# Substitutions in an antibody Fv against a Nocardia glyoxalase-like domain-containing protein

The target is a glyoxalase-like domain-containing protein from Nocardia: MTSGDQPPAEERHGDEIASIRDQLRSIEDTAGAGYRVVREPNPPYGWNLVDPTGVVVCSGPLDRLELWVTRRNTESGQ

The starting Fv, numbered sequentially along each chain, is: VH: QVQLVQSGAEVKKPGASVKVSCKASGYNFKRYAMHWVRQAPGQGLEWMGYIIVAIGSIKYNEKFKGKATMTSDTSASTAYMELSSLRSDDTAVYYCARQGPDIFDGFAYWGQGTTVTVSS VL: DIVMTQSPSTLSASVGDRVTITCKASQSVGKHVAWYQQKPGKAPKLLISDASTLRSGVPSRFSGSGSGTEFTLTISSLQPDDFATYFCQQVWSKPYTFGQGTKLEIK

Predicted structure:
């Protein structure tokens, strides 16, 4: 993780990697079947949320993908 | 139109706690994160964290982990930030803020600020 | 943390001047930089999102540019209402850090 989801500077590095894996899984689960989160290879890096048809629908750090999916899921309701 | 209205100024002694409220109106509260930003007297702006109010997901600036606790009451369209174990260097204006409509917009909407003064 | 370094810290200028404030990020943030104006006792006001997109209602004398690590805010012809403190902010990666501010004062 070079941008967006950089771990804290200290002894929490291993805990942060596990937290990132959990966040990746949570985003995919919240987004729904056929959605995938894949690394963006170009600066500023981050992640791509790919829909079931292969279209990148959101790019950014994981917290922004999380916000995007949440907003999508609440757009039609309260 | 979007409005963020914060609770009034607070004067506290060291060791106390304070809970600042931010009542939102004019938009679907569940669609946005609420951010908190502090500004110590004569100083710059510091991002403290956000809460995604629809799901209660919170991301803190590590600097404020353990100091700040962010919550929300979706039925009241209100976000809260509690500061614990107050010290004199917690004296600041605390703002709630929301991004503009684009996911990477800056903070287009700000509360009026809540001054918290910690003095012995 | 991505450090945002503004320069200058203080800028003295006259009405009608063209002024430029710069902000450098310690690593790439793409174009995801916002600029704010703040007057004493008031909340910051968003001027620009995504390095160069002017917020509705902000005068056209304000402009922004940059991507990656270097960003500028320009006021083409300074007006009396423009004397304030200006902040950049990266909105790419938490913590969403601000620059230290630039105080624009009347000469």
């Amino acid at each position: 993780m070079t941008s967006g989801d950089q771990p804290p500077a200290e002894e929490r590095h291993g805990d942060e990697i596990a937290s990132i894996r959990d966040q990746l899984r949570s985003i995919e689960d919240t987004a729904g079947a056929g959605y995938r989160v894949v690394r963006e290879p170009n600066p500023p890096y981050g992640w791509n949320l790919v829909d079931p048809t292969g279209v990148v629908v959101c790019s950014g750090p994981l917290d922004r993908l999380e916000l995007w999916v949440t907003r999508r899921n609440t757009e039609s309701g309260q | 139109q979007v409005q963020l209205v914060q609770s009034g100024a607070e004067v506290k002694k060291p060791g106390a706690s304070v809970k600042v409220s931010c009542k939102a109106s004019g938009y679907n509260f569940k669609r946005y994160a609420m951010h908190w930003v502090r500004q110590a007297p004569g100083q710059g702006l510091e991002w403290m964290g956000y809460i995604i109010v629809a799901i209660g997901s919170i991301k803190y600036n590590e600097k404020f982990k353990g100091k700040a606790t962010m919550t929300s009451d979706t039925s009241a369209s209100t976000a809260y930030m509690e500061l614990s174990s107050l010290r004199s260097d917690d004296t600041a204006v605390y703002y709630c803020a929301r991004q503009g409509p684009d996911i990477f917009d800056g903070f287009a909407y700000w509360g009026q600020g809540t001054t918290v003064t910690v003095s012995s | 943390d991505i450090v945002m370094t503004q320069s200058p810290s203080t800028l003295s200028a006259s009405v009608g001047d063209r002024v430029t404030i710069t902000c450098k990020a310690s690593q790439s943030v793409g174009k995801h930089v916002a600029w704010y104006q703040q007057k004493p006792g008031k909340a910051p006001k968003l001027l620009i999102s995504d390095a160069s997109t002017l917020r509705s209602g902000v005068p056209s004398r304000f402009s922004g540019s940059g991507s990656g690590t270097e960003f500028t805010l320009t006021i083409s012809s300074l007006q009396p209402d423009d004397f304030a403190t200006y902040f950049c902010q990266q909105v790419w990666s938490k913590p969403y850090t601000f620059g230290q501010g630039t105080k624009l004062e009347i000469k």

All structures and effects described here come from computation, and none has been measured in an experiment.

## 1. Heavy-chain I103M

Heavy-chain I103M, in CDR-H3, is predicted to be harmless, with no clear gain. The isoleucine lies against L67 and W68 on a target helix, and its backbone hydrogen-bonds to target R64. Methionine keeps these contacts and also leans on R64, while heavy-chain Y50 loses its packing against target D63. The site appears to accept either flexible or branched hydrophobic side chains. The starting design remains the template on which substitutions are made.

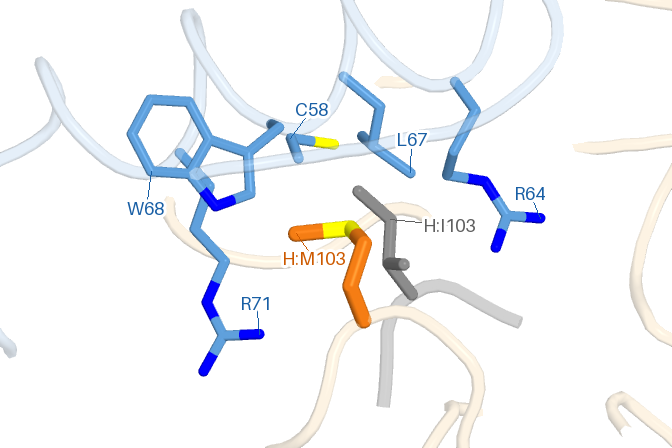
Heavy-chain I103M, with the old side chain in gray, the new one in orange and target residues, including R64, L67 and W68, in blue. In every panel, a dashed line is a polar contact in that particular model; the discussion ignores those that don't recur across predictions.

## 2. Heavy-chain R31Y/I55R

The heavy-chain R31Y/I55R design is predicted to bind more weakly. In the template, R31 of CDR-H1 hydrogen-bonds with target R71 and rests against target T74 and E75, while I55 of CDR-H2 only grazes target E66 and T70. The variant cannot be placed reliably on the target, so its contacts offer no explanation.

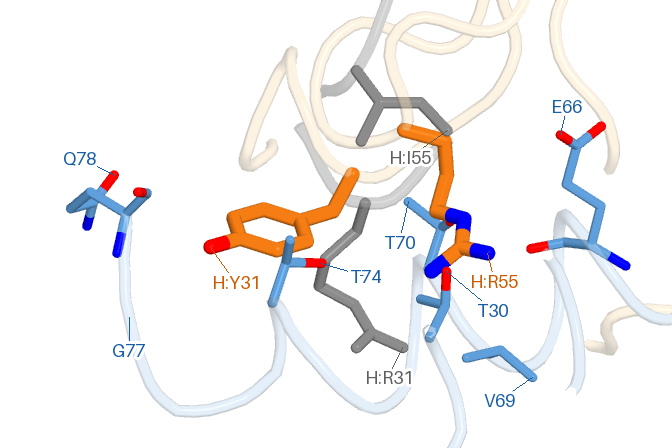
Heavy-chain R31Y/I55R laid onto the template's pose, near target E66, T70 and T74.

## 3. Heavy-chain R31Y/I52F

Heavy-chain R31Y/I52F also underperforms in silico. I52, in CDR-H2, fits against target E66, L67 and T70, where a phenyl ring may be too bulky. However, the variant's pose is uncertain, and replacing heavy-chain R31 could equally be responsible. The template is unchanged.

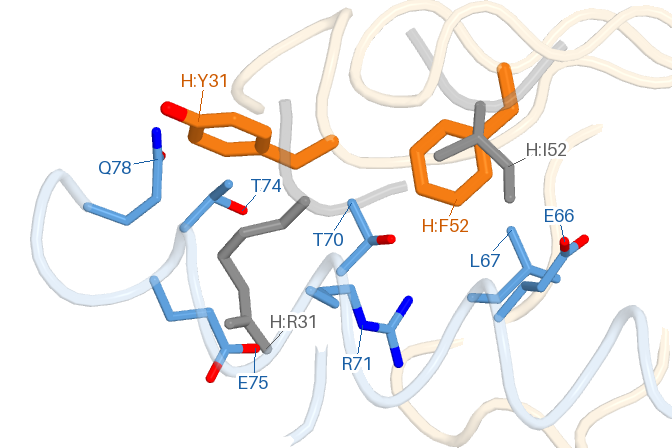
Heavy-chain R31Y/I52F with target E66, L67, T70, R71 and T74.

## 4. Heavy-chain R31Q/F104S

With heavy-chain R31Q/F104S, the Fv is predicted to bind more tightly. Q31 keeps a backbone hydrogen bond to target R71 and still touches target T74. In CDR-H3, F104 lies against target P61 and R64, whereas serine hardly reaches R64. Light-chain K94 gains a salt bridge to target D63, and heavy-chain I103 and light-chain V91 lose their backbone bonds to target R64.

The new salt bridge may help, as may removing a positive charge beside target R71, but neither substitution can be credited separately. This design becomes the template.

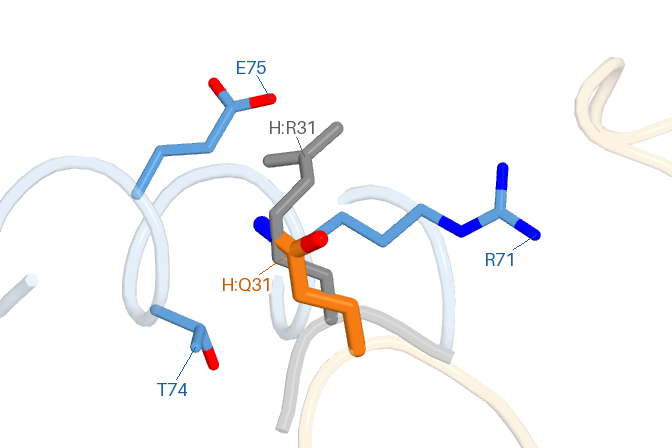
Heavy-chain R31Q beside target R71, T74 and E75.

## 5. Heavy-chain I103P/light-chain H32F

Heavy-chain I103P/light-chain H32F is predicted to be severely damaging. The template's I103 covers target R64, L67 and W68, while H32 in CDR-L1 just brushes R64. No dependable pose emerges for the variant. Proline has less reach and constrains the backbone, so it may distort CDR-H3, although the phenylalanine could contribute too. Neither is kept.

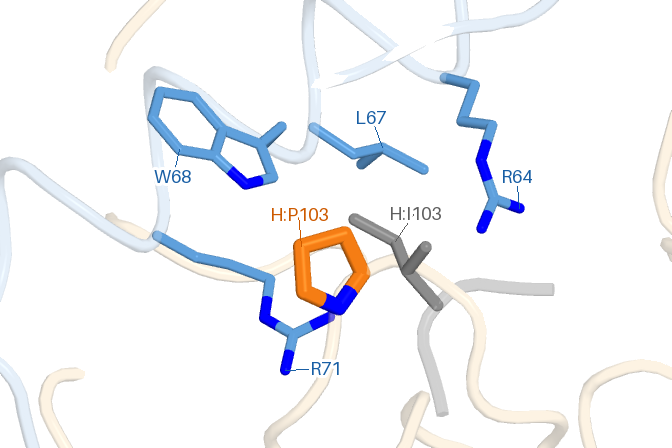
Heavy-chain I103P with target R64, L67, W68 and R71.

## 6. Light-chain G30L

Light-chain G30L, in CDR-L1, is predicted to be advantageous. Local contacts do not explain this, since glycine and leucine both merely skim target P44. The Fv shifts, however: heavy-chain Y50 gains a hydrogen bond to target E66 and contact with target L67, and heavy-chain I55 meets target T30.

In exchange, heavy-chain Q31 loses its backbone bond to target R71, light-chain W92 leaves target P44, and the salt bridge from light-chain K94 to target D63 disappears. The benefit probably comes from this repositioning, and G30L joins the template.

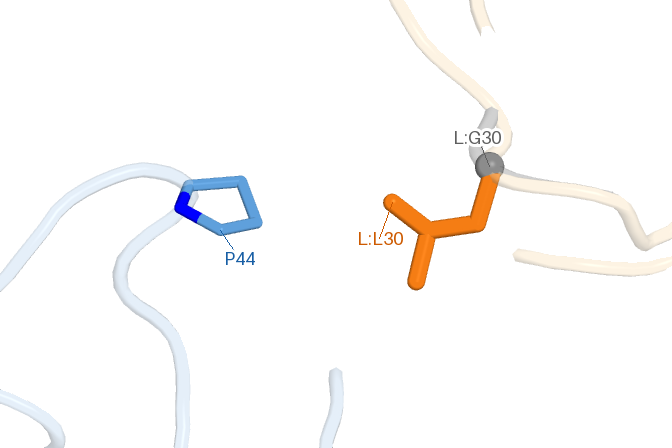
Light-chain G30L near target P44, with the old binder laid onto the new pose.

## 7. Heavy-chain Q31Y/A33V

The heavy-chain Q31Y/A33V design is expected to be a much weaker binder. In CDR-H1, Q31 hydrogen-bonds to target T74, whereas tyrosine rests on Q78 at the end of the target chain. V33, like alanine, makes only marginal contact with target L67.

Some contacts form elsewhere, but hydrogen bonds from heavy-chain Y50 to target E66 and from heavy-chain Q99 to target R71 are lost, which may account for the decline. Heavy-chain Y31 has now appeared in three unfavorable designs, though never alone. The template stands.

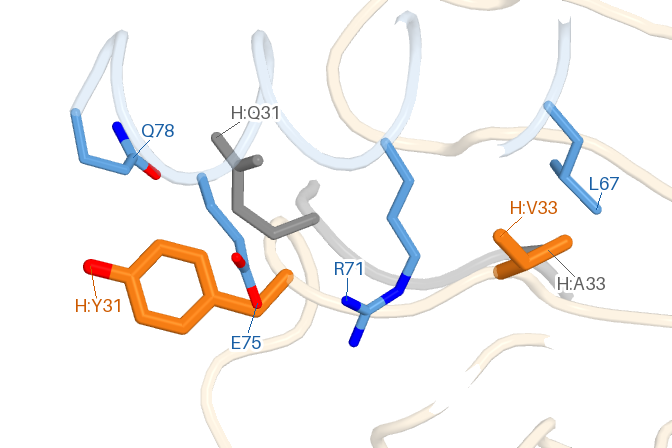
Heavy-chain Q31Y/A33V near target L67, R71 and Q78, with the old binder laid onto the new pose.

## 8. Light-chain W92I/S93R

Light-chain W92I/S93R, in CDR-L3, is predicted to be very harmful. W92 spreads across target G60, P61 and R64, and S93 also touches P61. The variant has no trustworthy pose, so any reason is tentative. Isoleucine cannot reproduce the broad face of tryptophan, and the new arginine may be repelled by target R64. Both are dropped.

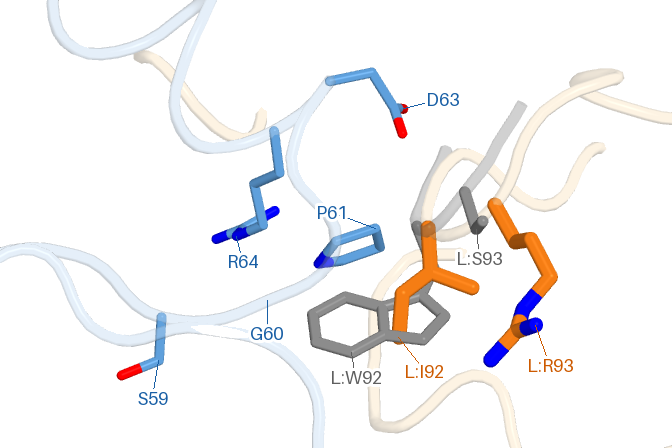
Light-chain W92I/S93R laid onto the template's pose, near target G60, P61 and R64.

## 9. Heavy-chain Y50V/S57T

Heavy-chain Y50V/S57T greatly underperforms the template in silico. Both original CDR-H2 residues hydrogen-bond to target E66, and Y50 also lies against target D63 and L67. Valine lacks tyrosine's hydroxyl and length, while threonine keeps a hydroxyl but adds a methyl group. Poorer bonding to the target's E66 carboxylate is plausible, but the pose is too uncertain to confirm it. The pair is set aside.

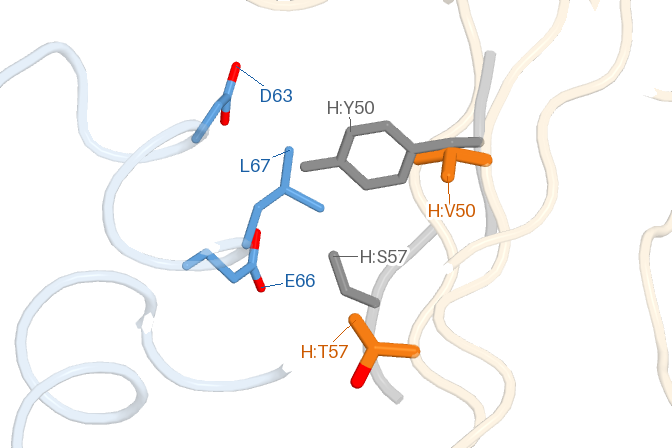
Heavy-chain Y50V/S57T with target D63, E66 and L67.

## 10. Heavy-chain I103N/S104A

With heavy-chain I103N/S104A, the Fv is predicted to bind far more weakly. In the current template, I103 spans target R64, L67, W68 and R71, and S104 hydrogen-bonds to R64. Asparagine engages only R71, including by a hydrogen bond, and alanine has no hydroxyl to offer R64.

The pose shifts, and although heavy-chain D105 gains a salt bridge to target R64, heavy-chain K59 loses one to target E66. Heavy-chain G100 and P101 also lose their backbone bonds to target R71. The new polar contacts apparently cannot compensate, and the template is retained.

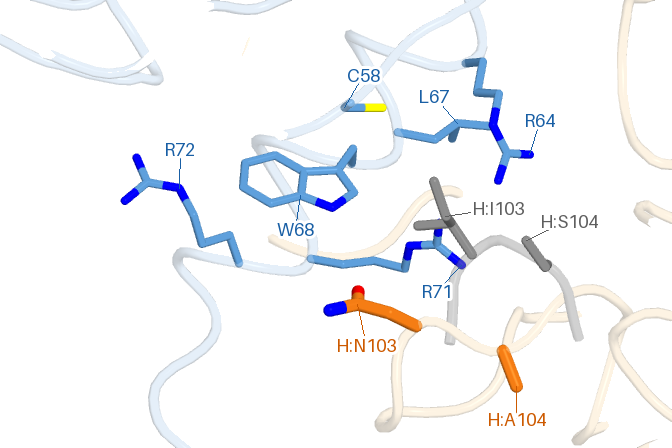
Heavy-chain I103N/S104A with target R64, L67, W68 and R71.

## 11. Heavy-chain Q31H/A54L

The heavy-chain Q31H/A54L design is expected to be a stronger binder. H31 gives up glutamine's hydrogen bond to target T74 but stays against that residue and hydrogen-bonds with target T70. In CDR-H2, A54 has no consistent contact, whereas the longer leucine reaches T70, as heavy-chain I55 now does too. Enclosing this threonine more fully probably helps, though the two substitutions cannot be disentangled. Both enter the template.

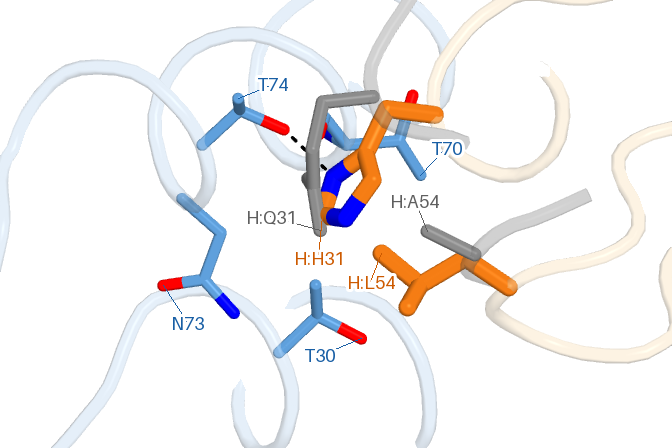
Heavy-chain Q31H/A54L with target T30, T70, N73 and T74.

## 12. Heavy-chain Y50N/I103Q

Heavy-chain Y50N/I103Q is predicted to be highly damaging. N50 scarcely reaches target L67 and lacks tyrosine's bond to target E66. Q103 hydrogen-bonds to target W68 and R71 but no longer covers R64 or L67. Heavy-chain D105 gains a salt bridge to target R64, while heavy-chain H31 and I55 lose contacts with target T70. Both substitutions withdraw nonpolar surface from target L67, suggesting that added hydrogen bonds are a poor exchange for that packing. Neither is carried forward.

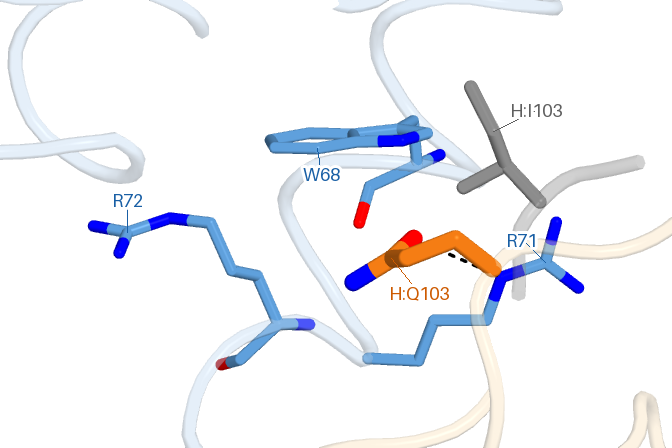
Heavy-chain I103Q near target W68, R71 and R72, with the old binder laid onto the new pose.

## 13. Heavy-chain L54W/S57K

Heavy-chain L54W/S57K is predicted to be harmful. Tryptophan touches target T70 just as leucine does. Lysine might seem a natural partner for target E66, but it only lies against it, without serine's hydrogen bond. Heavy-chain Y50 and I52 lose their contacts with E66 as well. These losses seem to outweigh gains such as a salt bridge from heavy-chain K59 to target D63, and the template is unchanged.

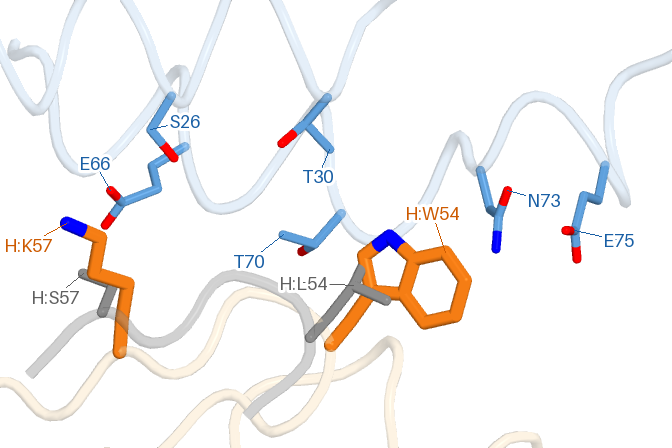
Heavy-chain L54W/S57K with target T30, E66, T70 and N73.

## 14. Heavy-chain I103Y/light-chain K94Y

Heavy-chain I103Y/light-chain K94Y underperforms in silico by a wide margin. In CDR-L3, Y94 preserves lysine's backbone bond and packing with target D63. Heavy-chain Y103 keeps target W68 and R71 but leaves R64 and L67 for R72. Heavy-chain H31, P101 and S104 lose hydrogen bonds to target T70, R71 and R64, respectively. The contacts point toward the bulky Y103 as the cause, without isolating it. Neither substitution is kept.

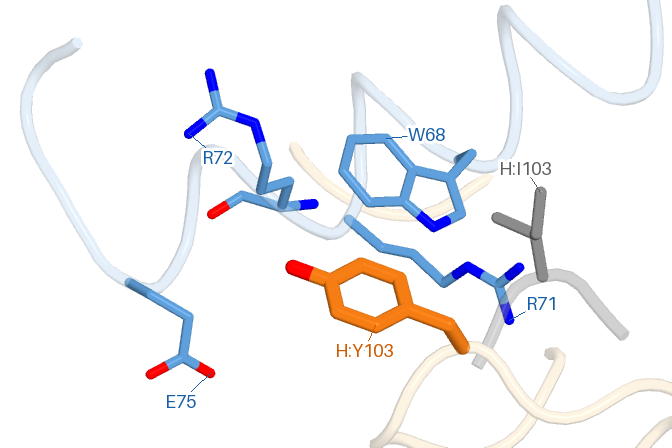
Heavy-chain I103Y near target W68, R71 and R72, with the old binder laid onto the new pose.

## 15. Heavy-chain I55L

Heavy-chain I55L is predicted to be tolerated, leaving the design about level with the template. Leucine keeps isoleucine's contacts with target T30, E66 and T70 and adds V69. These similarly sized hydrophobic residues appear interchangeable here, and the template keeps isoleucine.

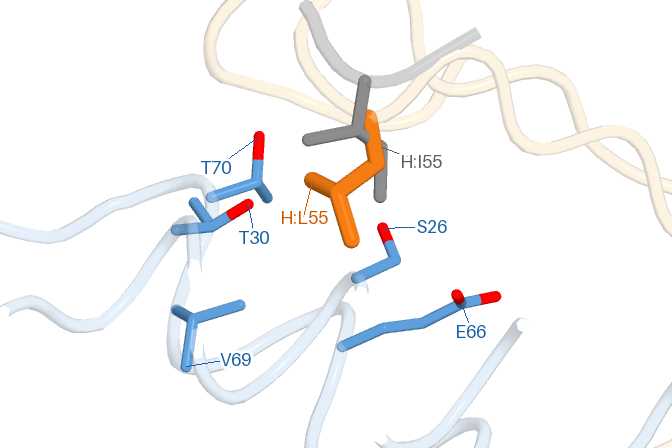
Heavy-chain I55L with target T30, E66, V69 and T70.

## The final design and what the target favors

Design 11 is the best overall and is predicted to bind far more tightly than the start, with a confidently modelled interface. It carries heavy-chain R31H/A54L/F104S and light-chain G30L.

Its sequence is: VH: QVQLVQSGAEVKKPGASVKVSCKASGYNFKHYAMHWVRQAPGQGLEWMGYIIVLIGSIKYNEKFKGKATMTSDTSASTAYMELSSLRSDDTAVYYCARQGPDISDGFAYWGQGTTVTVSS VL: DIVMTQSPSTLSASVGDRVTITCKASQSVLKHVAWYQQKPGKAPKLLISDASTLRSGVPSRFSGSGSGTEFTLTISSLQPDDFATYFCQQVWSKPYTFGQGTKLEIK

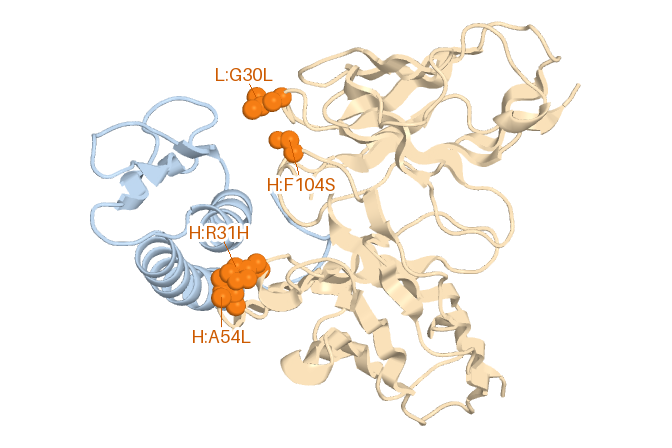
The final complex, with the target in pale blue, the binder in pale orange and side chains that differ from the start as orange spheres.

The predictions favor a binder that covers the target's helical face from D63 to T74. On the heavy chain, they favor a nonaromatic hydrophobic residue at 103, isoleucine or methionine, over target L67 and W68. Heavy-chain Q99 and the backbone of residues 100 to 102 hold target R71, while the hydroxyls of heavy-chain Y50 and S57 bond to target E66. Heavy-chain H31, I52, L54 and isoleucine or leucine at 55 surround target T70, and the small S104 bonds to target R64.

On the light chain, the favored arrangement places the W92 ring over target G60 and P61, with Y96 and the K94 backbone bonding to target D63. Light-chain L30 appears to help indirectly, through the pose.

The predictions disfavor designs with tyrosine at heavy-chain 31, with proline, an amide or tyrosine at heavy-chain 103, or with threonine or lysine at heavy-chain 57. They also disfavor those that shrink heavy-chain Y50 or light-chain W92. These warnings all come from paired substitutions, but together they suggest preserving the hydrophobic cover on target L67 and the hydrogen bonds to target E66, even when a substitution offers new polar contacts elsewhere.